Target, an acetyltransferase: MKSLLRDDVLKGRKPFTWRRILLRCWRQPGKRFIVWWRIANCLFLQGGTFRRWAAFRINRKLESQYNTEIMLGADIGGGFRITHFHGVVITHNVVIGKNLLIRQNTTIGTKNNYGDRLITIGDNVNIGANSCIIGDQITIGDNVTIGAMSFINKDIPSNCTVYTEKVLSIKVAAAK

Starting binder, a nanobody: EVQLVESGGGLVQAGGSLRLSCVASGITDSLKNMAWYRQPPGNERDWVATITDRATRYADSVKGRFTVSRDNAKNTLYLQMNSLEPEDTATYYCWDYTRRIWGQGTLVTVSS

Numbering runs sequentially along each chain rather than following an antibody scheme. The site is mostly loops, with some strand and helix. It offers hydrophobic side chains at target V95, L118, F44 and L45, and acidic ones at D75, D116 and D155. All structures here are computed, and each outcome is a prediction about binding rather than a measurement.

The starting design is the first lead. Substituted residues always belong to the binder, and the partners they touch belong to the target.

## Trial 1

Problem: N33 rests on target L118, R54 engages Q137 and D155, and R57 meets T120, I121 and D142. What follows from N33->D, R54->F and R57->S?

Solution: The variant ranks lower, with no reliable pose. Losing the arginines' salt bridges may be responsible.

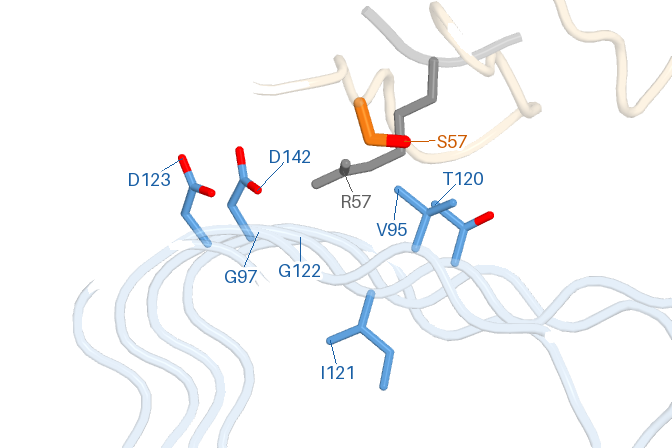
R57->S near target T120, I121 and D142, with the old side chain gray, the new one orange and target residues blue. Here and below, any dashes link polar atoms that lie close in one sampled model; the text counts only contacts that most of the models share.

## Trial 2

Problem: T52 contacts target L118, R54 pairs with D155, and T98 hydrogen-bonds to D116. How do T52->D, R54->Y and T98->L fare?

Solution: They come out behind in the prediction, and placement is uncertain. Acid beside leucine and leucine beside acid both seem poor matches.

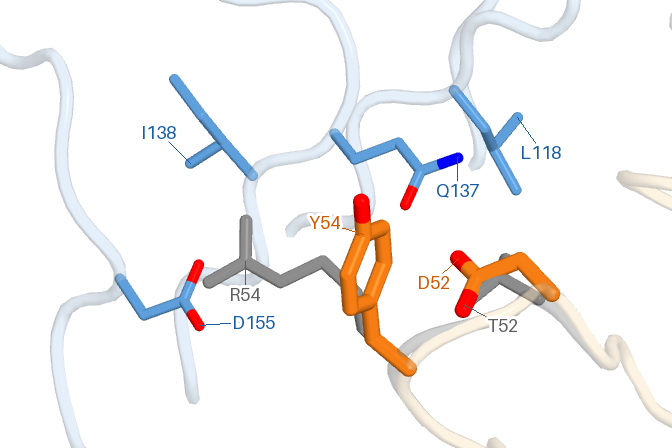
R54->Y and T52->D overlaid on the earlier pose, near target L118, Q137 and D155.

## Trial 3

Problem: D53 grazes target Q137, R54 binds D155, and R100 lies against F44 and H92. What about D53->R, R54->T and R100->N?

Solution: This ranks lower, without a trustworthy pose. An arginine at 53 may not replace the reach lost at 54 and 100.

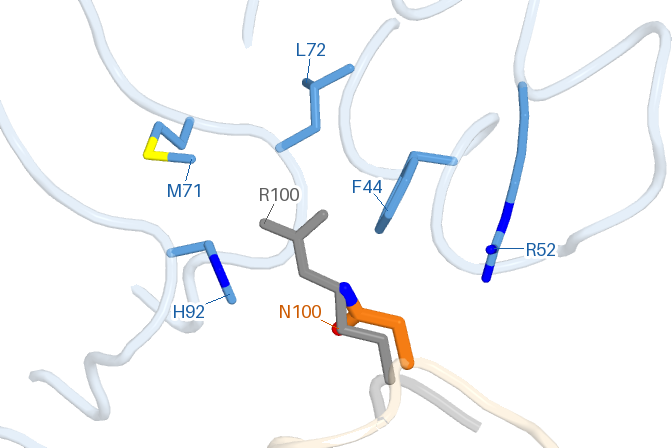
R100->N near target F44 and H92.

## Trial 4

Problem: T50 brushes target V95 and L118, Y97 covers both, and T98 bonds to D116. What do T50->I, Y97->L and T98->F do?

Solution: The design falls behind in the prediction, its pose unresolved. Each substitution removes a hydroxyl, which may matter at a partly polar site.

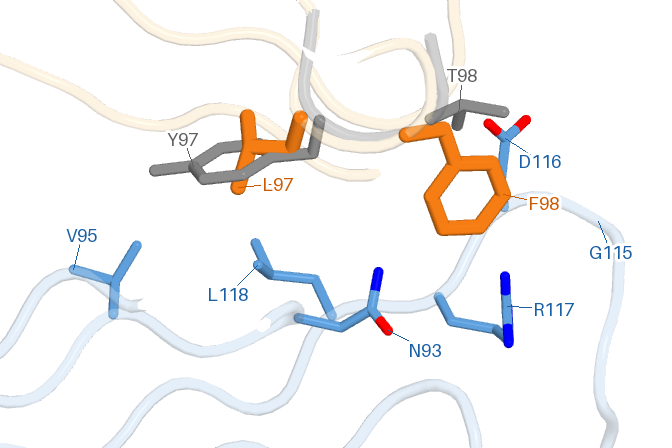
T98->F and Y97->L overlaid on the earlier pose, near target V95, D116 and L118.

## Trial 5

Problem: T52 touches target L118, R57 bonds to the I121 backbone, and R100 to H92. Where do T52->R, R57->S and R100->K rank?

Solution: Lower, with no dependable placement. Lysine keeps the charge at 100 but lacks arginine's flat hydrogen-bonding group, one possible cost among several.

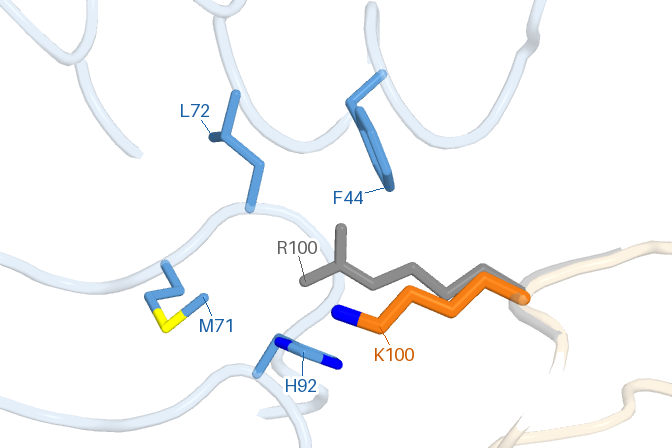
R100->K overlaid on the earlier pose, near target F44 and H92.

## Trial 6

Problem: R54 reaches target D155, Y97 covers V95 and L118, and R100 meets F44 and H92. What happens with R54->T, Y97->I and R100->S?

Solution: The variant comes out behind in the prediction and has no convincing pose. The shorter side chains probably fall short of their partners.

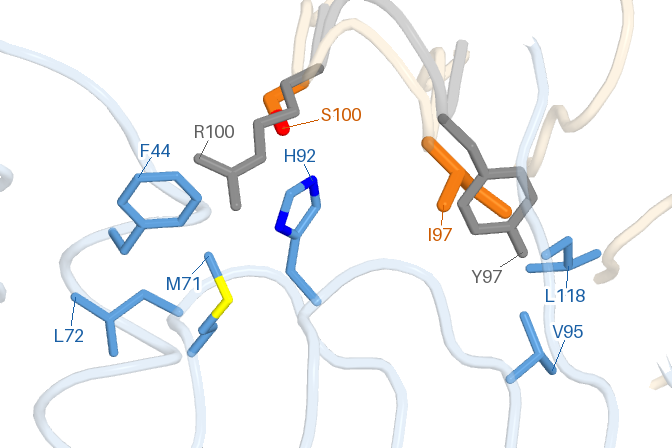
R100->S and Y97->I near target F44, H92, V95 and L118.

## Trial 7

Problem: N33 sits on target L118, while R54 and R57 pair with D155 and D142. What comes of N33->T, R54->S and R57->S?

Solution: A lower rank, and an uncertain pose. Small hydroxyl side chains cannot form salt bridges, which may explain it.

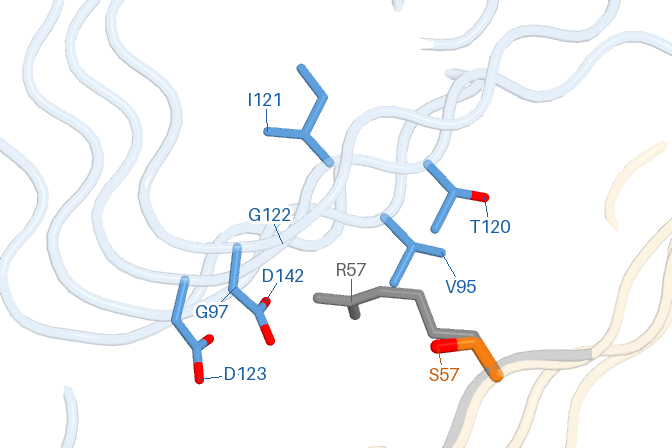
R57->S overlaid on the earlier pose, near target T120, I121 and D142.

## Trial 8

Problem: N33 meets target L118, R54 meets Q137 and D155, and R100 meets F44 and H92. How do N33->H, R54->T and R100->Y compare?

Solution: They rank lower, with placement unsettled. Tyrosine could suit an aromatic neighborhood, but any benefit may be masked by the loss of positive charge.

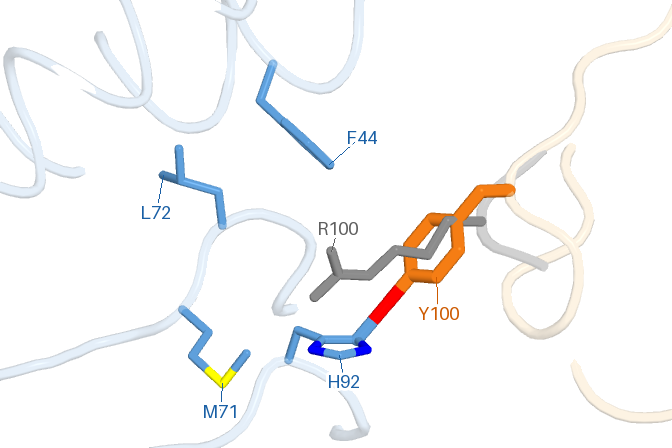
R100->Y near target F44 and H92.

## Trial 9

Problem: K32 and T98 touch target D116, and Y97 rests on V95 and L118. What is the effect of K32->P, Y97->R and T98->H?

Solution: The prediction is about level, so the current lead stays. P32 still touches target D116, R97 forms a salt bridge with D75 and bonds to the G73 backbone, and H98 bonds to the G115 backbone. Binder Y37, W47 and R57 lose contacts, so gains and losses may cancel.

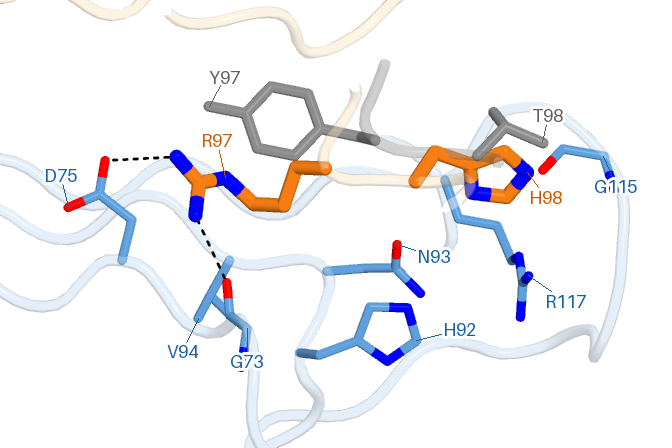
Y97->R and T98->H near target G73, D75 and G115.

## Trial 10

Problem: N33 and Y97 contact target L118, and D53 skims Q137. What results from N33->L, D53->T and Y97->F?

Solution: The design ranks lower. With no reliable pose, contacts cannot explain why these modest substitutions cost anything.

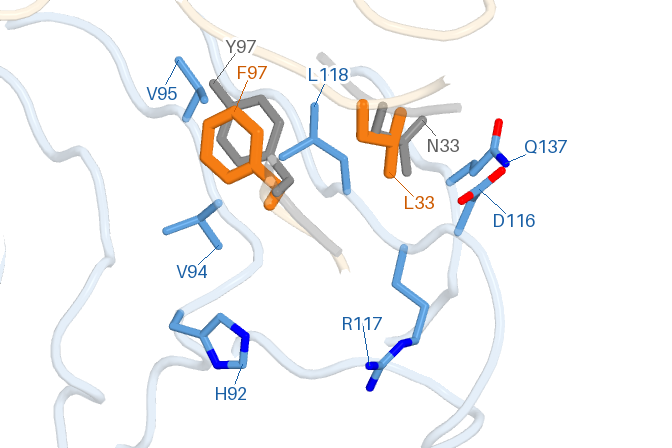
N33->L and Y97->F near target V95, D116 and L118.

## Trial 11

Problem: N33 and T52 rest on target L118, and T50 only grazes it and V95. How do N33->F, T50->K and T52->L perform?

Solution: They come out far ahead in the prediction, and this becomes the current lead. F33 spreads across target D116, L118 and Q137, K50 forms a salt bridge with D75, and L52 sits against V95. Binder Y97 also gains a hydrogen bond to target D75, while Y37 loses its own.

The likely lesson is to cover the hydrophobic patch and pair the acid beside it, though no substitution can be credited alone.

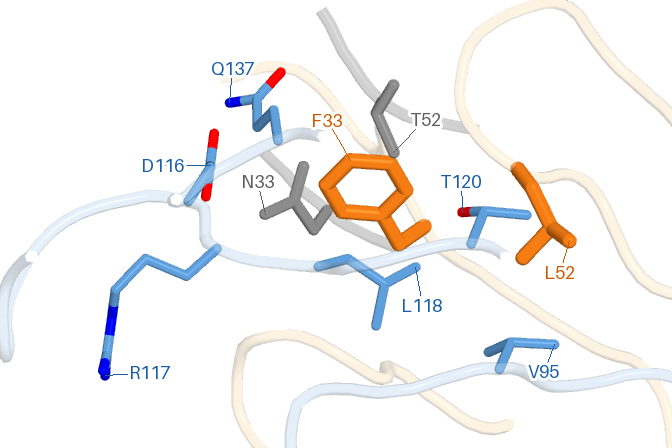
N33->F and T52->L near target V95, D116, L118 and Q137.

## Trial 12

Problem: K50 pairs with target D75, L52 touches V95, and T98 touches D116. What do K50->T, L52->T and T98->N bring?

Solution: The variant ranks far lower. T50 and T52 contact target V95 and L118 respectively, and N98 bonds to D116 and the R117 backbone, but the D75 salt bridge disappears. Since binder F33 remains, K50, L52 or both probably matter, although N98 could share the blame.

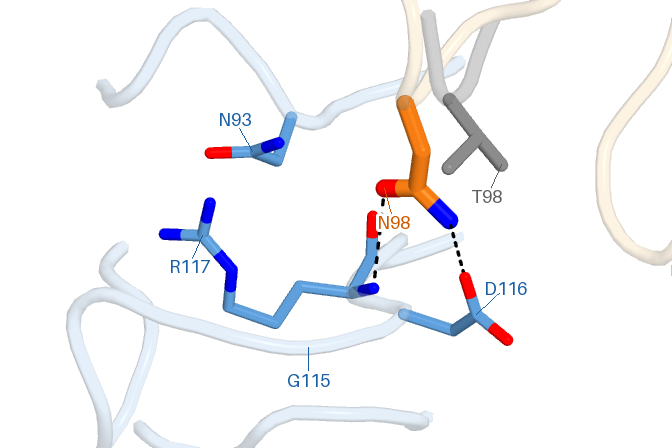
T98->N near target D116 and R117.

## Trial 13

Problem: D29 lies near the like-charged target D116, while D53 and R54 have no steady partner in the current lead. What about D29->S, D53->S and R54->K?

Solution: This ranks higher and is carried forward. S29 makes no lasting contact, S53 hydrogen-bonds to target T139, and K54 touches T139 and pairs with D155. Removing acids near an acidic surface plausibly helps, as may the regained salt bridge.

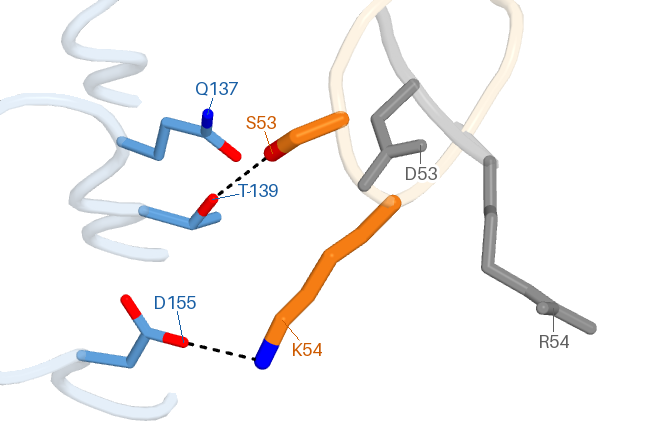
R54->K and D53->S near target Q137, T139 and D155.

## Trial 14

Problem: Y97 bonds to target D75 and covers V95 and L118, T98 brushes the loop around D116, and R100 rests on H92. Where do Y97->N, T98->K and R100->T land?

Solution: Far behind in the prediction, with no credible pose. Shortening 97 and 100 probably removes much of the surface CDR3 presents to the target.

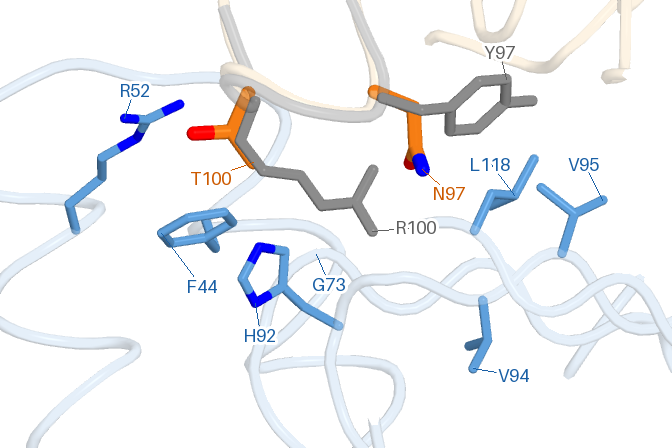
Y97->N and R100->T near target F44, H92, V95 and L118.

## Trial 15

Problem: S30 grazes target D116, F33 spans D116, R117, L118 and Q137, and K54 pairs with D155. What follows from S30->K, F33->N and K54->T?

Solution: The design ranks lower. K30 finds no steady partner, N33 reaches only target L118, and T54 touches T120 instead of D155. Reduced coverage and the missing salt bridge are both plausible causes.

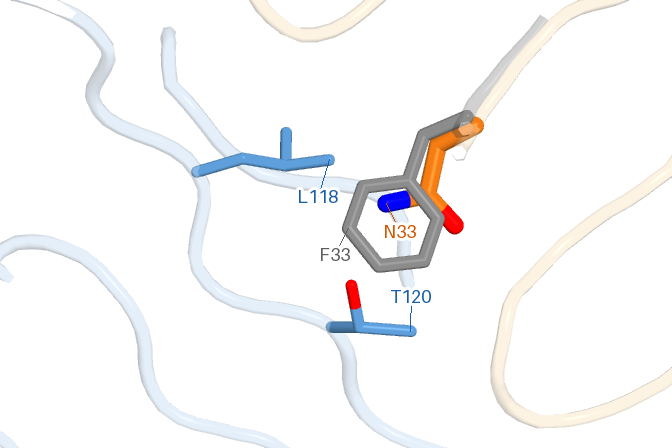
F33->N near target L118 and T120, with the old binder overlaid on the new pose.

## Trial 16

Problem: S30 and T98 lightly touch target D116, and A55 has no steady partner. How do S30->K, A55->S and T98->K fare?

Solution: They come out ahead in the prediction, giving a new current lead. K98 forms a salt bridge with target D116, while S55 only brushes T120 and K30 has no stable contact. Binder E44 gains contacts with target M1 and K2, though those to T139 lapse.

The new charge pair is the likeliest contributor, but is not isolated. Lysine at 98 also appears in trial 14, suggesting that the loss there comes from positions 97 and 100.

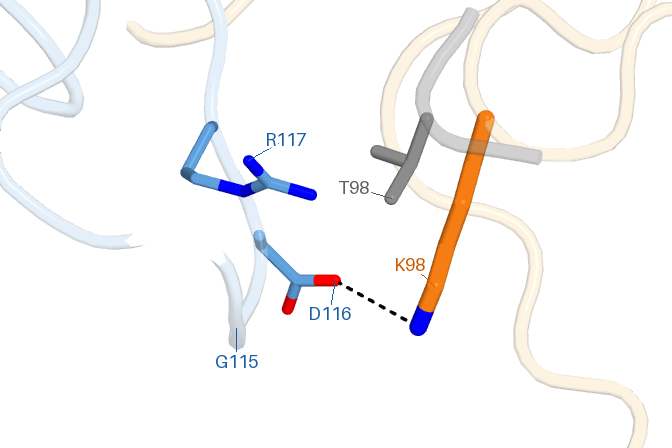
T98->K near target G115, D116 and R117.

## Trial 17

Problem: F33 spans target D116 to L118 plus Q137, K54 pairs with D155, and Y97 bonds to D75. What happens with F33->N, K54->R and Y97->F?

Solution: The variant ranks far lower. R54 keeps the salt bridge and adds bonds to target Q137 and T139, but N33 touches only L118. F97 still lies against D75 and V95, without the hydrogen bond. Losing the ring at 33 and the hydroxyl at 97 probably outweighs anything gained at 54.

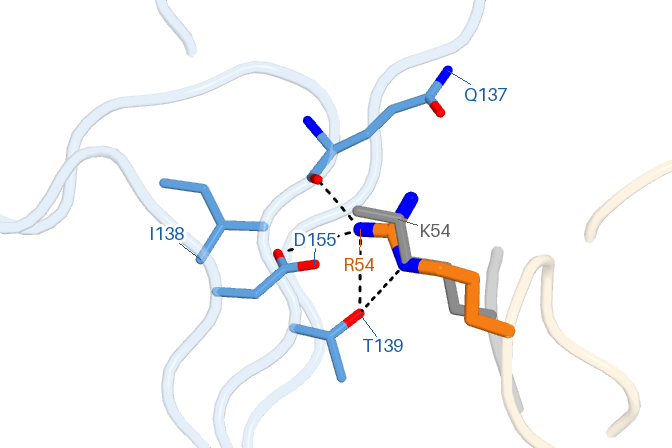
K54->R near target Q137, T139 and D155.

## What the target wants

The best design overall comes from trial 16 and includes the substitutions of trials 11 and 13. It ranks far higher than the start, and its interface is predicted with confidence.

Final binder: EVQLVESGGGLVQAGGSLRLSCVASGITSKLKFMAWYRQPPGNERDWVAKILSKSTRYADSVKGRFTVSRDNAKNTLYLQMNSLEPEDTATYYCWDYKRRIWGQGTLVTVSS

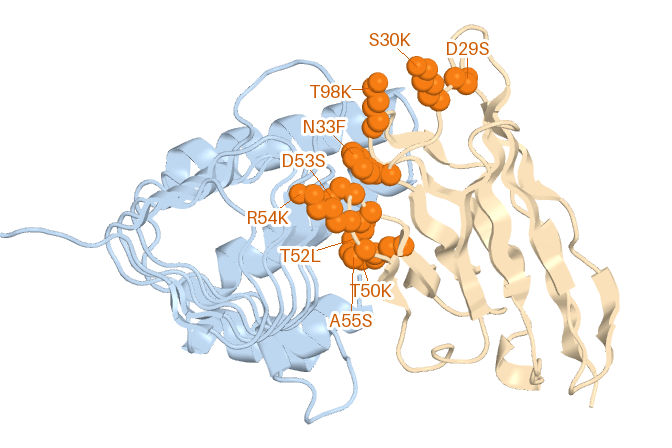
The whole final complex, target pale blue and binder pale orange, with side chains that differ from the start as orange spheres.

The predictions favor a hydrophobic center, with binder F33 and L52 covering target L118 and V95. Around it they favor lysines at binder 50, 54 and 98, facing target D75, D155 and D116. Binder Y97 suits the boundary, placing its ring on target V95 and its hydroxyl toward D75. They also favor keeping binder R100 against target F44 and H92, and R57 at the I121 backbone. Framework residues extend the interface, with binder E44 at target M1 and K2, D60 at target K98, and W102 at target L45.

The predictions argue against returning to asparagine at binder 33, uncharged residues at 54, shorter side chains at 97 or 100, and acids near the target's aspartates. Because substitutions always come in groups, these preferences are inferences from combinations.